Q: What is the target, and where does the antibody Fv sit on it?

A: It is a helix-turn-helix domain protein from Gimesia. The site spans helical stretches and neighboring loops, mixing hydrophobic and charged side chains. The structures here are models, so every effect on binding is a prediction.

Q: Here is the target: MTKSTGQIEPQTLYSLEEFKQVSGMGNWALRQARKAGLKMLKVGNRKFVKGQAFINFLDSQNANNPQA

And the starting Fv: VH: EVQLVESGGGLVKPGGSLKLSCAASGFTFSSYDMSWVRQSPEKRLEWVAEVEGGSGTAYYPDTLTGRFTISRDNAKNTLYLEMTSLRSEDTAMYYCASETLTRSYWGQGTLVTVSA VL: DIVMTQSPSSLAVSVGEKVTMSCRSSQSLYNKSWKSFFLAWFQQKPGQSPKMLIYWGSTRASGVPDRFTGSGSGTDFTLTISSVQAEDLAVYYCKQFYNGYTFGGGTKLEIK

Here is the predicted structure of the unmutated complex.
């Protein structure tokens, strides 16, 4: 398997701000990713991204783009 | 079958107001973000507004002056665009649109003409 | 804003010929974590609303023929039609969705 996407650790639960920094996505890009299937967790008033959820999302993007 | 049908366009004098509607069917409207995109007589496409299905949070390009308000009524499966202080450069075909994971759906458009 | 510039503004080809058209963004639309581009291509046939052809830089939308291919790097993107059909007469637009949405000015494809 290729390296994790930049610094994304599968077991880490990232706040939205942390995730934006490690993934290189701004607010708008992250919103586009959510619309495309990136799962988020809501804990109280805060939203988080689990590193494994991002990795799973990338795997699903490869499946939607076969033979690439 | 997904259908998006815009209405409410017409001729308006500069400074006037107009409210566009888009009737949606064939999908769970409340689950999808909805947008307005306009096309000028010169065929330039410009995104005007987007509203989230769940939260109702609205988004607008930095280039617009805050004269437009997007809203939705999920009980009626209807998207709205309220336009005020209209100018001649707002003359365009206004399209209602939604993008899903693998497709985009656009209506036929409703024509807004702003002329003295 | 991210500015999108398309070229050429128009071109004419014969049925069966290969067509290549370009779209350039003022900022990179590539995210290395995604290994993809925040770019889509749309086709607008005369009298119709736009229809998405390609999203995420290279993924064909449902029902789009294999002759349409999107590619690019960073700021330079290409739509290729490998063998043009009469029904491909249209204006083609690129759109970035990395920060807001911005469309290019369009490339009009005519059939000789």
């Amino acid at each position: 398997m290729t390296k994790s996407t930049g610094q994304i650790e599968p077991q880490t639960l990232y706040s939205l701000e942390e995730f934006k920094q490690v993934s290189g996505m701004g607010n708008w890009a992250l919103r586009q990713a959510r619309k495309a299937g990136l799962k988020m967790l809501k804990v109280g008033n805060r939203k988080f991204v689990k590193g494994q959820a991002f990795i799973n999302f990338l795997d699903s993007q490869n499946a939607n783009n076969p033979q690439a | 079958e997904v259908q998006l049908v815009e209405s409410g366009g017409g001729l308006v004098k500069p400074g006037g107001s107009l409210k566009l509607s888009c009737a949606a069917s064939g999908f769970t409207f409340s689950s999808y973000d909805m947008s307005w995109v306009r096309q000028s007589p010169e065929k330039r496409l410009e995104w005007v507004a987007e509203v989230e299905g769940g939260s109702g949070t609205a988004y607008y390009p930095d280039t617009l002056t805050g004269r437009f308000t997007i809203s939705r009524d999920n009980a009626k499966n209807t998207l709205y665009l309220e336009m005020t202080s209209l100018r001649s450069e707002d003359t365009a075909m206004y399209y209602c649109a939604s993008e899903t994971l693998t497709r985009s759906y656009w209506g036929q458009g409703t024509l807004v003409t702003v002329s003295a | 804003d991210i500015v999108m510039t398309q070229s050429p503004s128009s071109l004419a080809v014969s049925v069966g010929e290969k067509v290549t058209m370009s779209c350039r963004s003022s900022q990179s639309l590539y995210n290395k974590s995604w290994k993809s581009f925040f770019l889509a291509w749309f086709q607008q046939k005369p009298g119709q609303s736009p229809k998405m052809l390609i999203y995420w830089g290279s993924t064909r939308a449902s029902g789009v023929p294999d002759r349409f291919t999107g590619s690019g790097s960073g700021t330079d993107f290409t739509l290729t039609i490998s063998s043009v059909q009469a029904e491909d007469l249209a204006v083609y637009y690129c759109k970035q969705f990395y920060n807001g949405y911005t469309f290019g000015g369009g490339t009009k494809l005519e059939i000789k």

How are residues named?

A: H: marks the heavy chain, L: the light chain, and target residues have no prefix. Numbering is sequential along each chain. Each trial is compared with the incumbent, the best design so far.

Q: In CDR-H3, H:L101 rests against A36. What does H:L101V do?

A: Computed binding goes up, making this the incumbent. Valine keeps A36 and adds Q32, perhaps because a shorter, branched side chain fits closer to the helix.

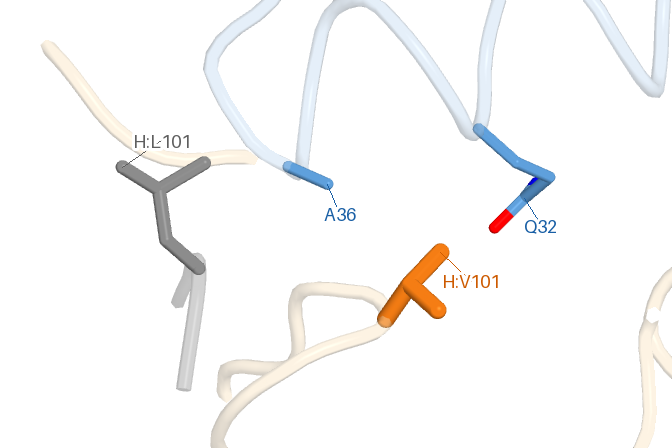
H:L101V beside Q32 and A36, with the old side chain gray, the new one orange and target residues blue. Dashes in these pictures mark polar contacts in a single prediction; the text follows the consensus of the predictions, so the two can differ.

Q: L:Y30 in CDR-L1 has no lasting target contact. What about L:Y30P?

A: It is predicted to stabilize the complex and is kept. Proline makes no steady contact either, but L:Y98 gains hydrogen bonds to the backbone of G24 and A29, while L:S33 loses S23 and L:W34 loses A33. Proline may act indirectly by shaping the loop.

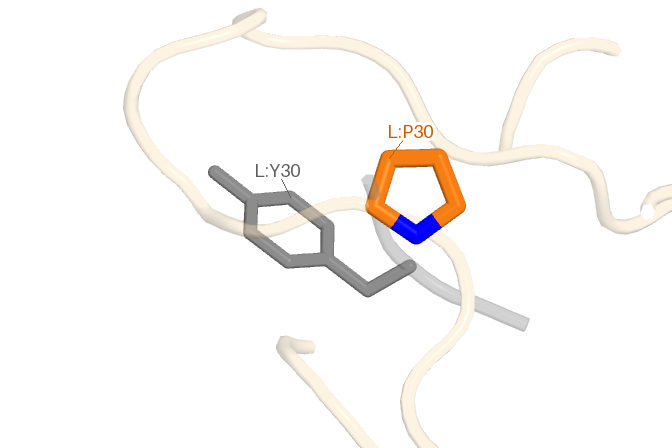
L:Y30P, with no target residue near enough to draw.

Q: H:E50 forms salt bridges with R31 and K35, L:S58 hydrogen-bonds to N65, and L:G100 bonds to W28 through its backbone. How do H:E50N, L:S58P and L:G100I fare together?

A: Computed binding goes down sharply. The pose shifts, and both salt bridges and the N65 bond vanish, though the W28 bond survives. Losing the acid is a plausible cause, but no edit is isolated.

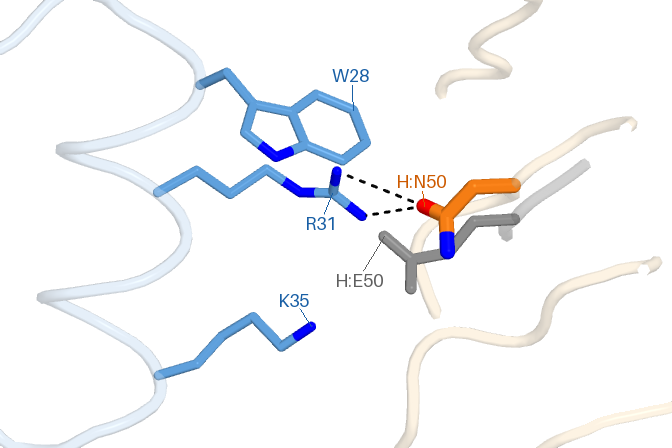
H:E50N with W28, R31 and K35.

Q: L:Y101 in CDR-L3 lies against W28 and Q32, hydrogen-bonding to the latter. And L:Y101H?

A: The variant is predicted to bind worse. Histidine keeps only W28, and H:V101 also loses Q32. The smaller ring probably cannot span both target residues.

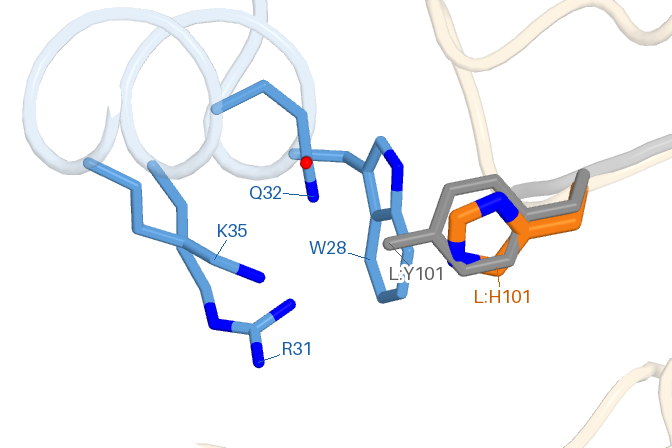
L:Y101H with W28, R31, Q32 and K35.

Q: Nearby, L:F97 touches Q32 and makes a backbone hydrogen bond to W28. What follows from L:F97L?

A: Computed binding holds about level, so the incumbent stays. Leucine preserves both contacts, suggesting the ring is dispensable.

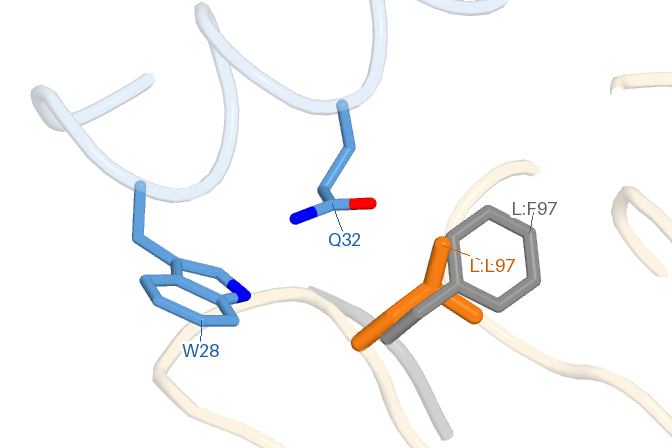
L:F97L with W28 and Q32.

Q: L:N99 only grazes W28. Does L:N99S matter?

A: Predicted binding hardly moves, and the edit is not kept. Serine is just as peripheral, so this side chain seems to contribute little.

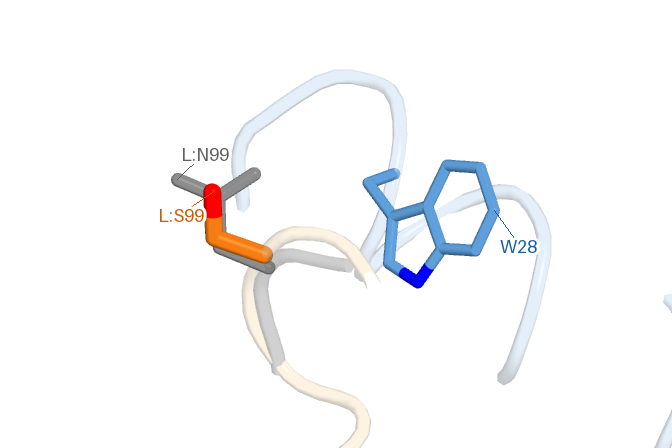
L:N99S beside W28.

Q: What about L:G100A, at the glycine whose backbone bonds to W28?

A: It is predicted to bind about as well, and glycine stays. The bond persists, as it needs no particular side chain, and there appears to be room for a methyl group.

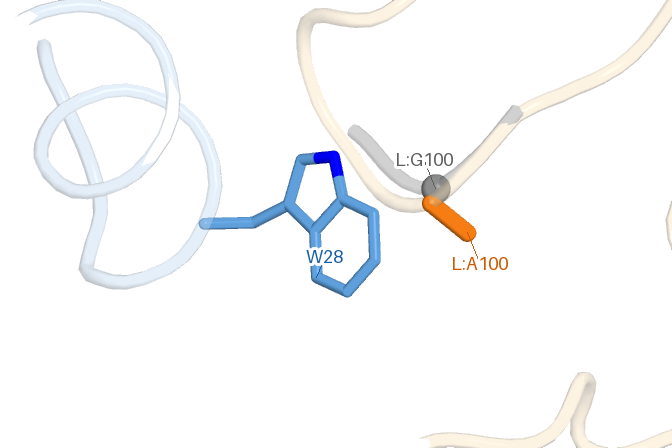
L:G100A beside W28.

Q: L:F38 in CDR-L1 sits against M25, A29 and Q32. What does L:F38N do?

A: It is predicted to destabilize the complex severely. No reliable pose emerges, so new contacts cannot be read. A small polar group is probably a poor substitute for a ring covering this largely nonpolar patch.

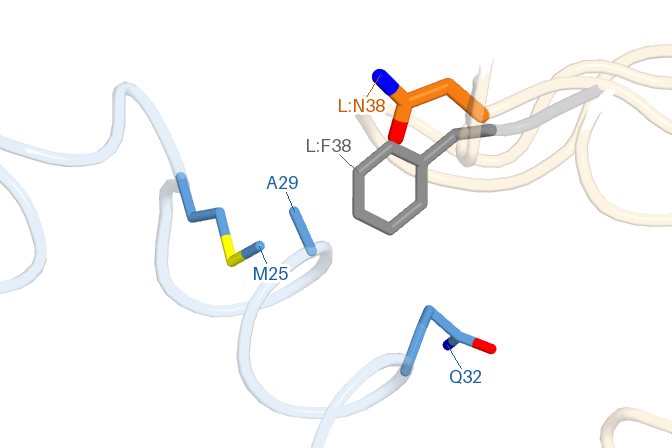
L:F38N laid onto the earlier pose, with M25, A29 and Q32.

Q: H:E52 pairs with R31, H:V101 touches Q32 and A36, and L:Y101 holds W28 and Q32. What happens with H:E52G, H:V101R and L:Y101S?

A: Together they are predicted to diminish binding greatly. In a shifted pose, the arginine contacts A36 and bonds to its backbone, but the glycine merely brushes R31 and the serine W28. Losing both a salt bridge and an aromatic contact may explain it, though the edits cannot be separated.

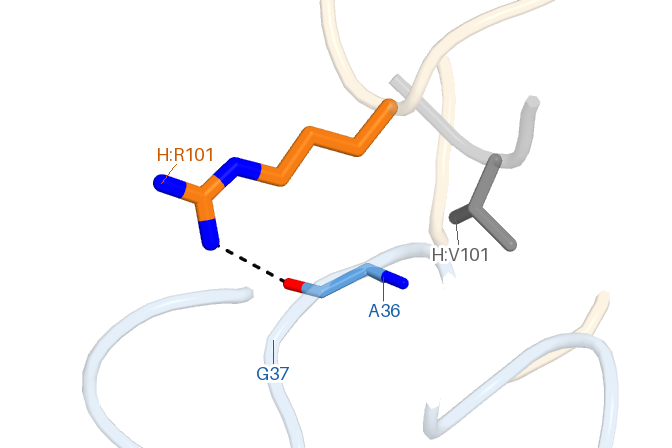
H:V101R with A36 and G37, the old binder laid onto the new pose.

Q: H:Y59 in CDR-H2 leans on W28 and R31. How does H:Y59D fare?

A: Computed binding goes down steeply. Aspartate still touches W28 but loses R31, despite their opposite charges. L:Y101 also loses Q32, and L:W56 its packing against Q61. The broad ring seems more useful here than another acid.

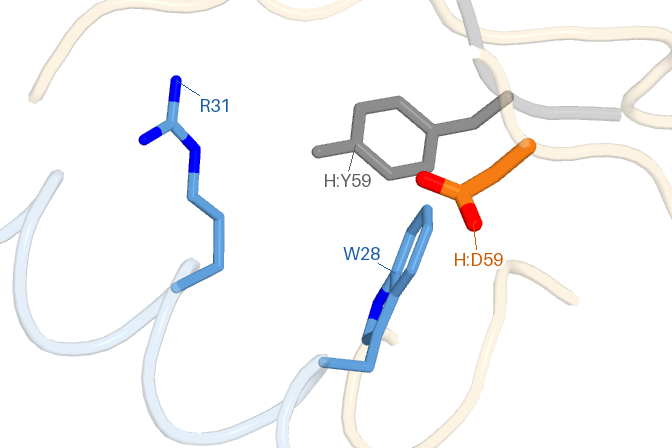
H:Y59D with W28 and R31.

Q: And L:S58G, at the CDR-L2 serine that hydrogen-bonds to N65?

A: Computed binding is essentially unchanged, and the incumbent stands. Glycine loses the bond and only skims N64, so that bond probably matters little.

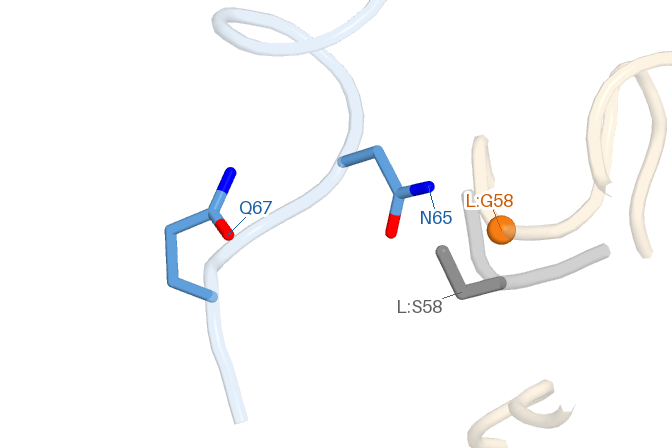
L:S58G with N65 and Q67.

Q: Back at the ring against M25, A29 and Q32, what does L:F38S give?

A: This variant is predicted to bind far worse. As with asparagine, the model finds no dependable pose, again suggesting a need for nonpolar bulk.

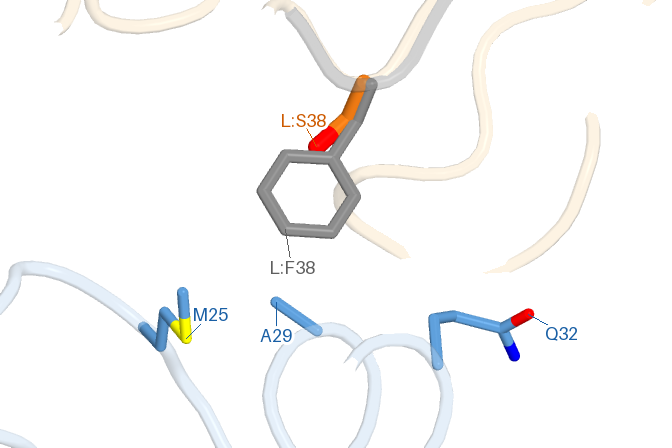
L:F38S laid onto the earlier pose, with M25, A29 and Q32.

Q: H:T102 grazes Q61, while L:S33 and L:K35 have no steady contacts. What about H:T102Y, L:S33K and L:K35F?

A: The trio is predicted to boost binding and joins the incumbent. The tyrosine settles against A36 and L:Y55 gains a hydrogen bond to N65, while H:V101 loosens from Q32 and A36, and L:F97 from Q32. Neither edited light-chain residue makes steady contact. The new ring may help, but indirect effects are possible too.

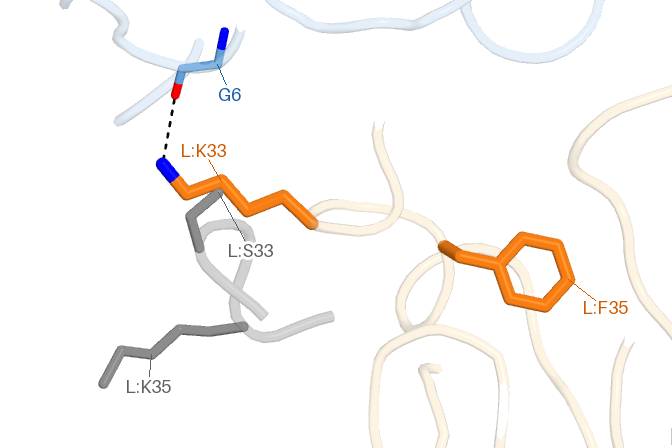
L:S33K and L:K35F near G6, the old binder laid onto the new pose.

Q: H:V101 now only brushes Q32 and A36. What does H:V101T do?

A: Predicted binding stays about the same, so valine remains. The similarly shaped threonine touches them just as lightly, and L:Y55 loses its N65 bond at no evident cost.

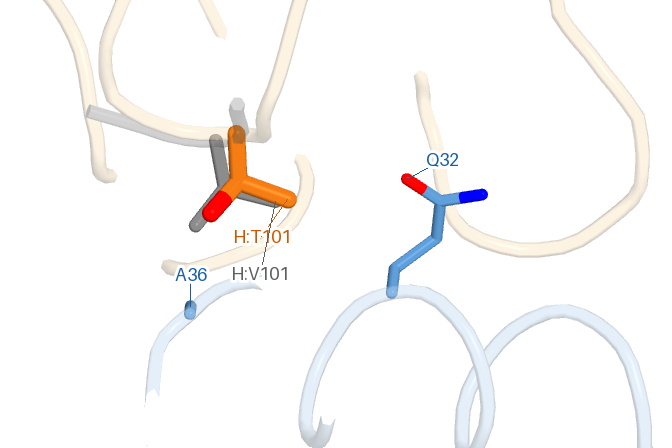
H:V101T with Q32 and A36.

Q: H:D33 in CDR-H1 forms salt bridges with R31 and K35. And H:D33Y?

A: It is predicted to diminish binding. Tyrosine lies against both residues but cannot pair with their charges, and H:E52 loses its bridge to R31 as well. Packing apparently does not replace charge here.

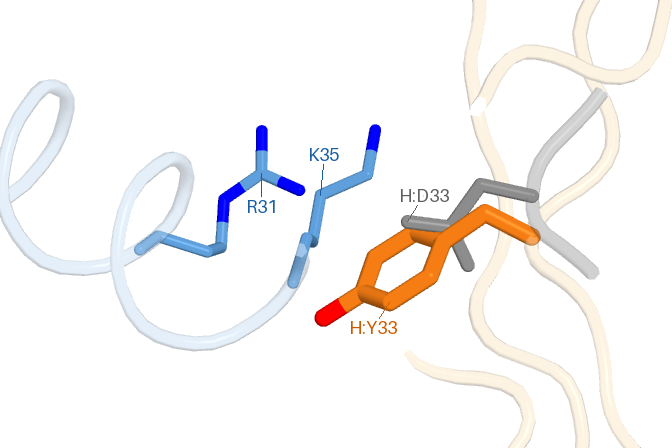
H:D33Y with R31 and K35.

Q: L:F38 covers M25, A29 and Q32, L:W56 touches and hydrogen-bonds to Q61, and L:R60 skims N65 and Q67. How do L:F38I, L:W56D and L:R60T fare?

A: The combination is predicted to destabilize the complex. The pose moves: isoleucine has no steady contact, aspartate only grazes Q61, and threonine N64. New contacts elsewhere, including L:F37 against M25, seem not to offset two lost aromatic side chains, though the blame cannot be divided.

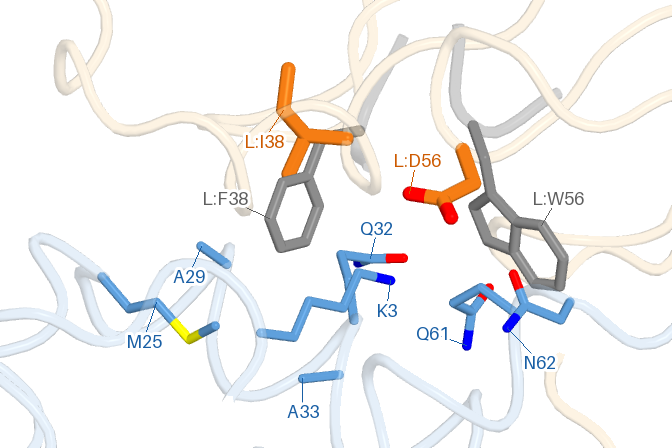
L:W56D and L:F38I, with target residues including M25, A29, Q32 and Q61.

Q: H:E52 pairs with R31, H:V101 brushes Q32 and A36, and L:F37 rests on Q61. What about H:E52D, H:V101T and L:F37K?

A: Computed binding goes up, and all three are kept. The pose shifts, with aspartate retaining the R31 bridge and threonine still marginal. The lysine lies along F57 and L58, hydrogen-bonding to S60 and to the backbone of F57 and S60. L:K33 gains a salt bridge with D59, and H:Y102 and L:Y55 reach A63, while the bonds from L:W34 to S23 and L:Y55 to N65 go.

Lysine may suit this helix end by combining a nonpolar stem with a hydrogen-bonding tip. Since H:V101T alone was neutral, the other two edits are likelier causes, but neither is isolated.

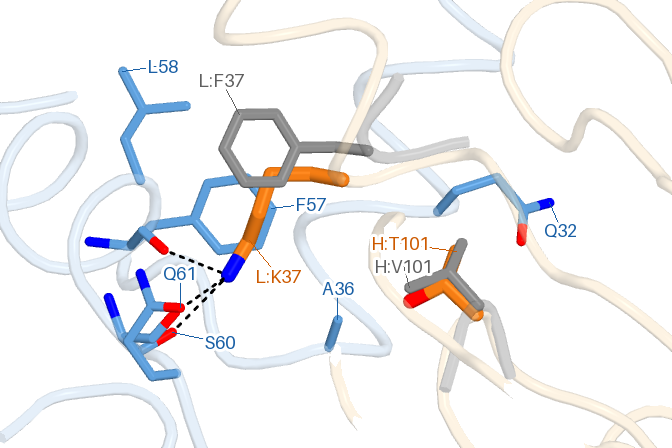
L:F37K and H:V101T with Q32, A36, F57, L58, S60 and Q61.

Q: Which design is best overall?

A: That last one, which is predicted to bind far better than the start and has a confidently modeled interface. It carries H:E52D, H:L101T, H:T102Y, L:Y30P, L:S33K, L:K35F and L:F37K.

Its sequence is: VH: EVQLVESGGGLVKPGGSLKLSCAASGFTFSSYDMSWVRQSPEKRLEWVAEVDGGSGTAYYPDTLTGRFTISRDNAKNTLYLEMTSLRSEDTAMYYCASETTYRSYWGQGTLVTVSA VL: DIVMTQSPSSLAVSVGEKVTMSCRSSQSLPNKKWFSKFLAWFQQKPGQSPKMLIYWGSTRASGVPDRFTGSGSGTDFTLTISSVQAEDLAVYYCKQFYNGYTFGGGTKLEIK

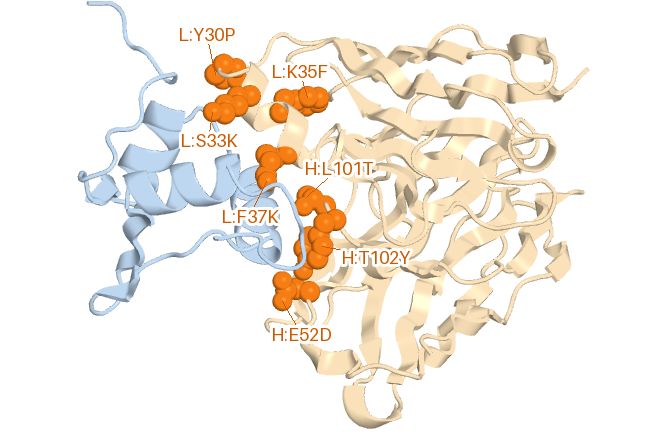
The final complex, target pale blue and binder pale orange, with side chains that differ from the start as orange spheres.

Q: What does this target want from a binder?

A: The predictions favor acids at H:33, H:50 and H:52 facing R31 and K35, with the clearest evidence at H:33. They favor aromatic rings on the same helix: H:Y59 against W28 and R31, L:Y101 against W28 and Q32, and L:F38 over A29 and Q32. CDR-L3 adds backbone hydrogen bonds and tolerates modest edits at L:97, L:99 and L:100.

Proline is favored at L:30, as is a short, branched residue at H:101. Tyrosine at H:102 and lysines at L:33 and L:37 extend the interface to A36 and the F57 to A63 stretch, though they were tried only in combinations. The predictions argue against neutralizing the acids or trading the central rings for smaller polar side chains.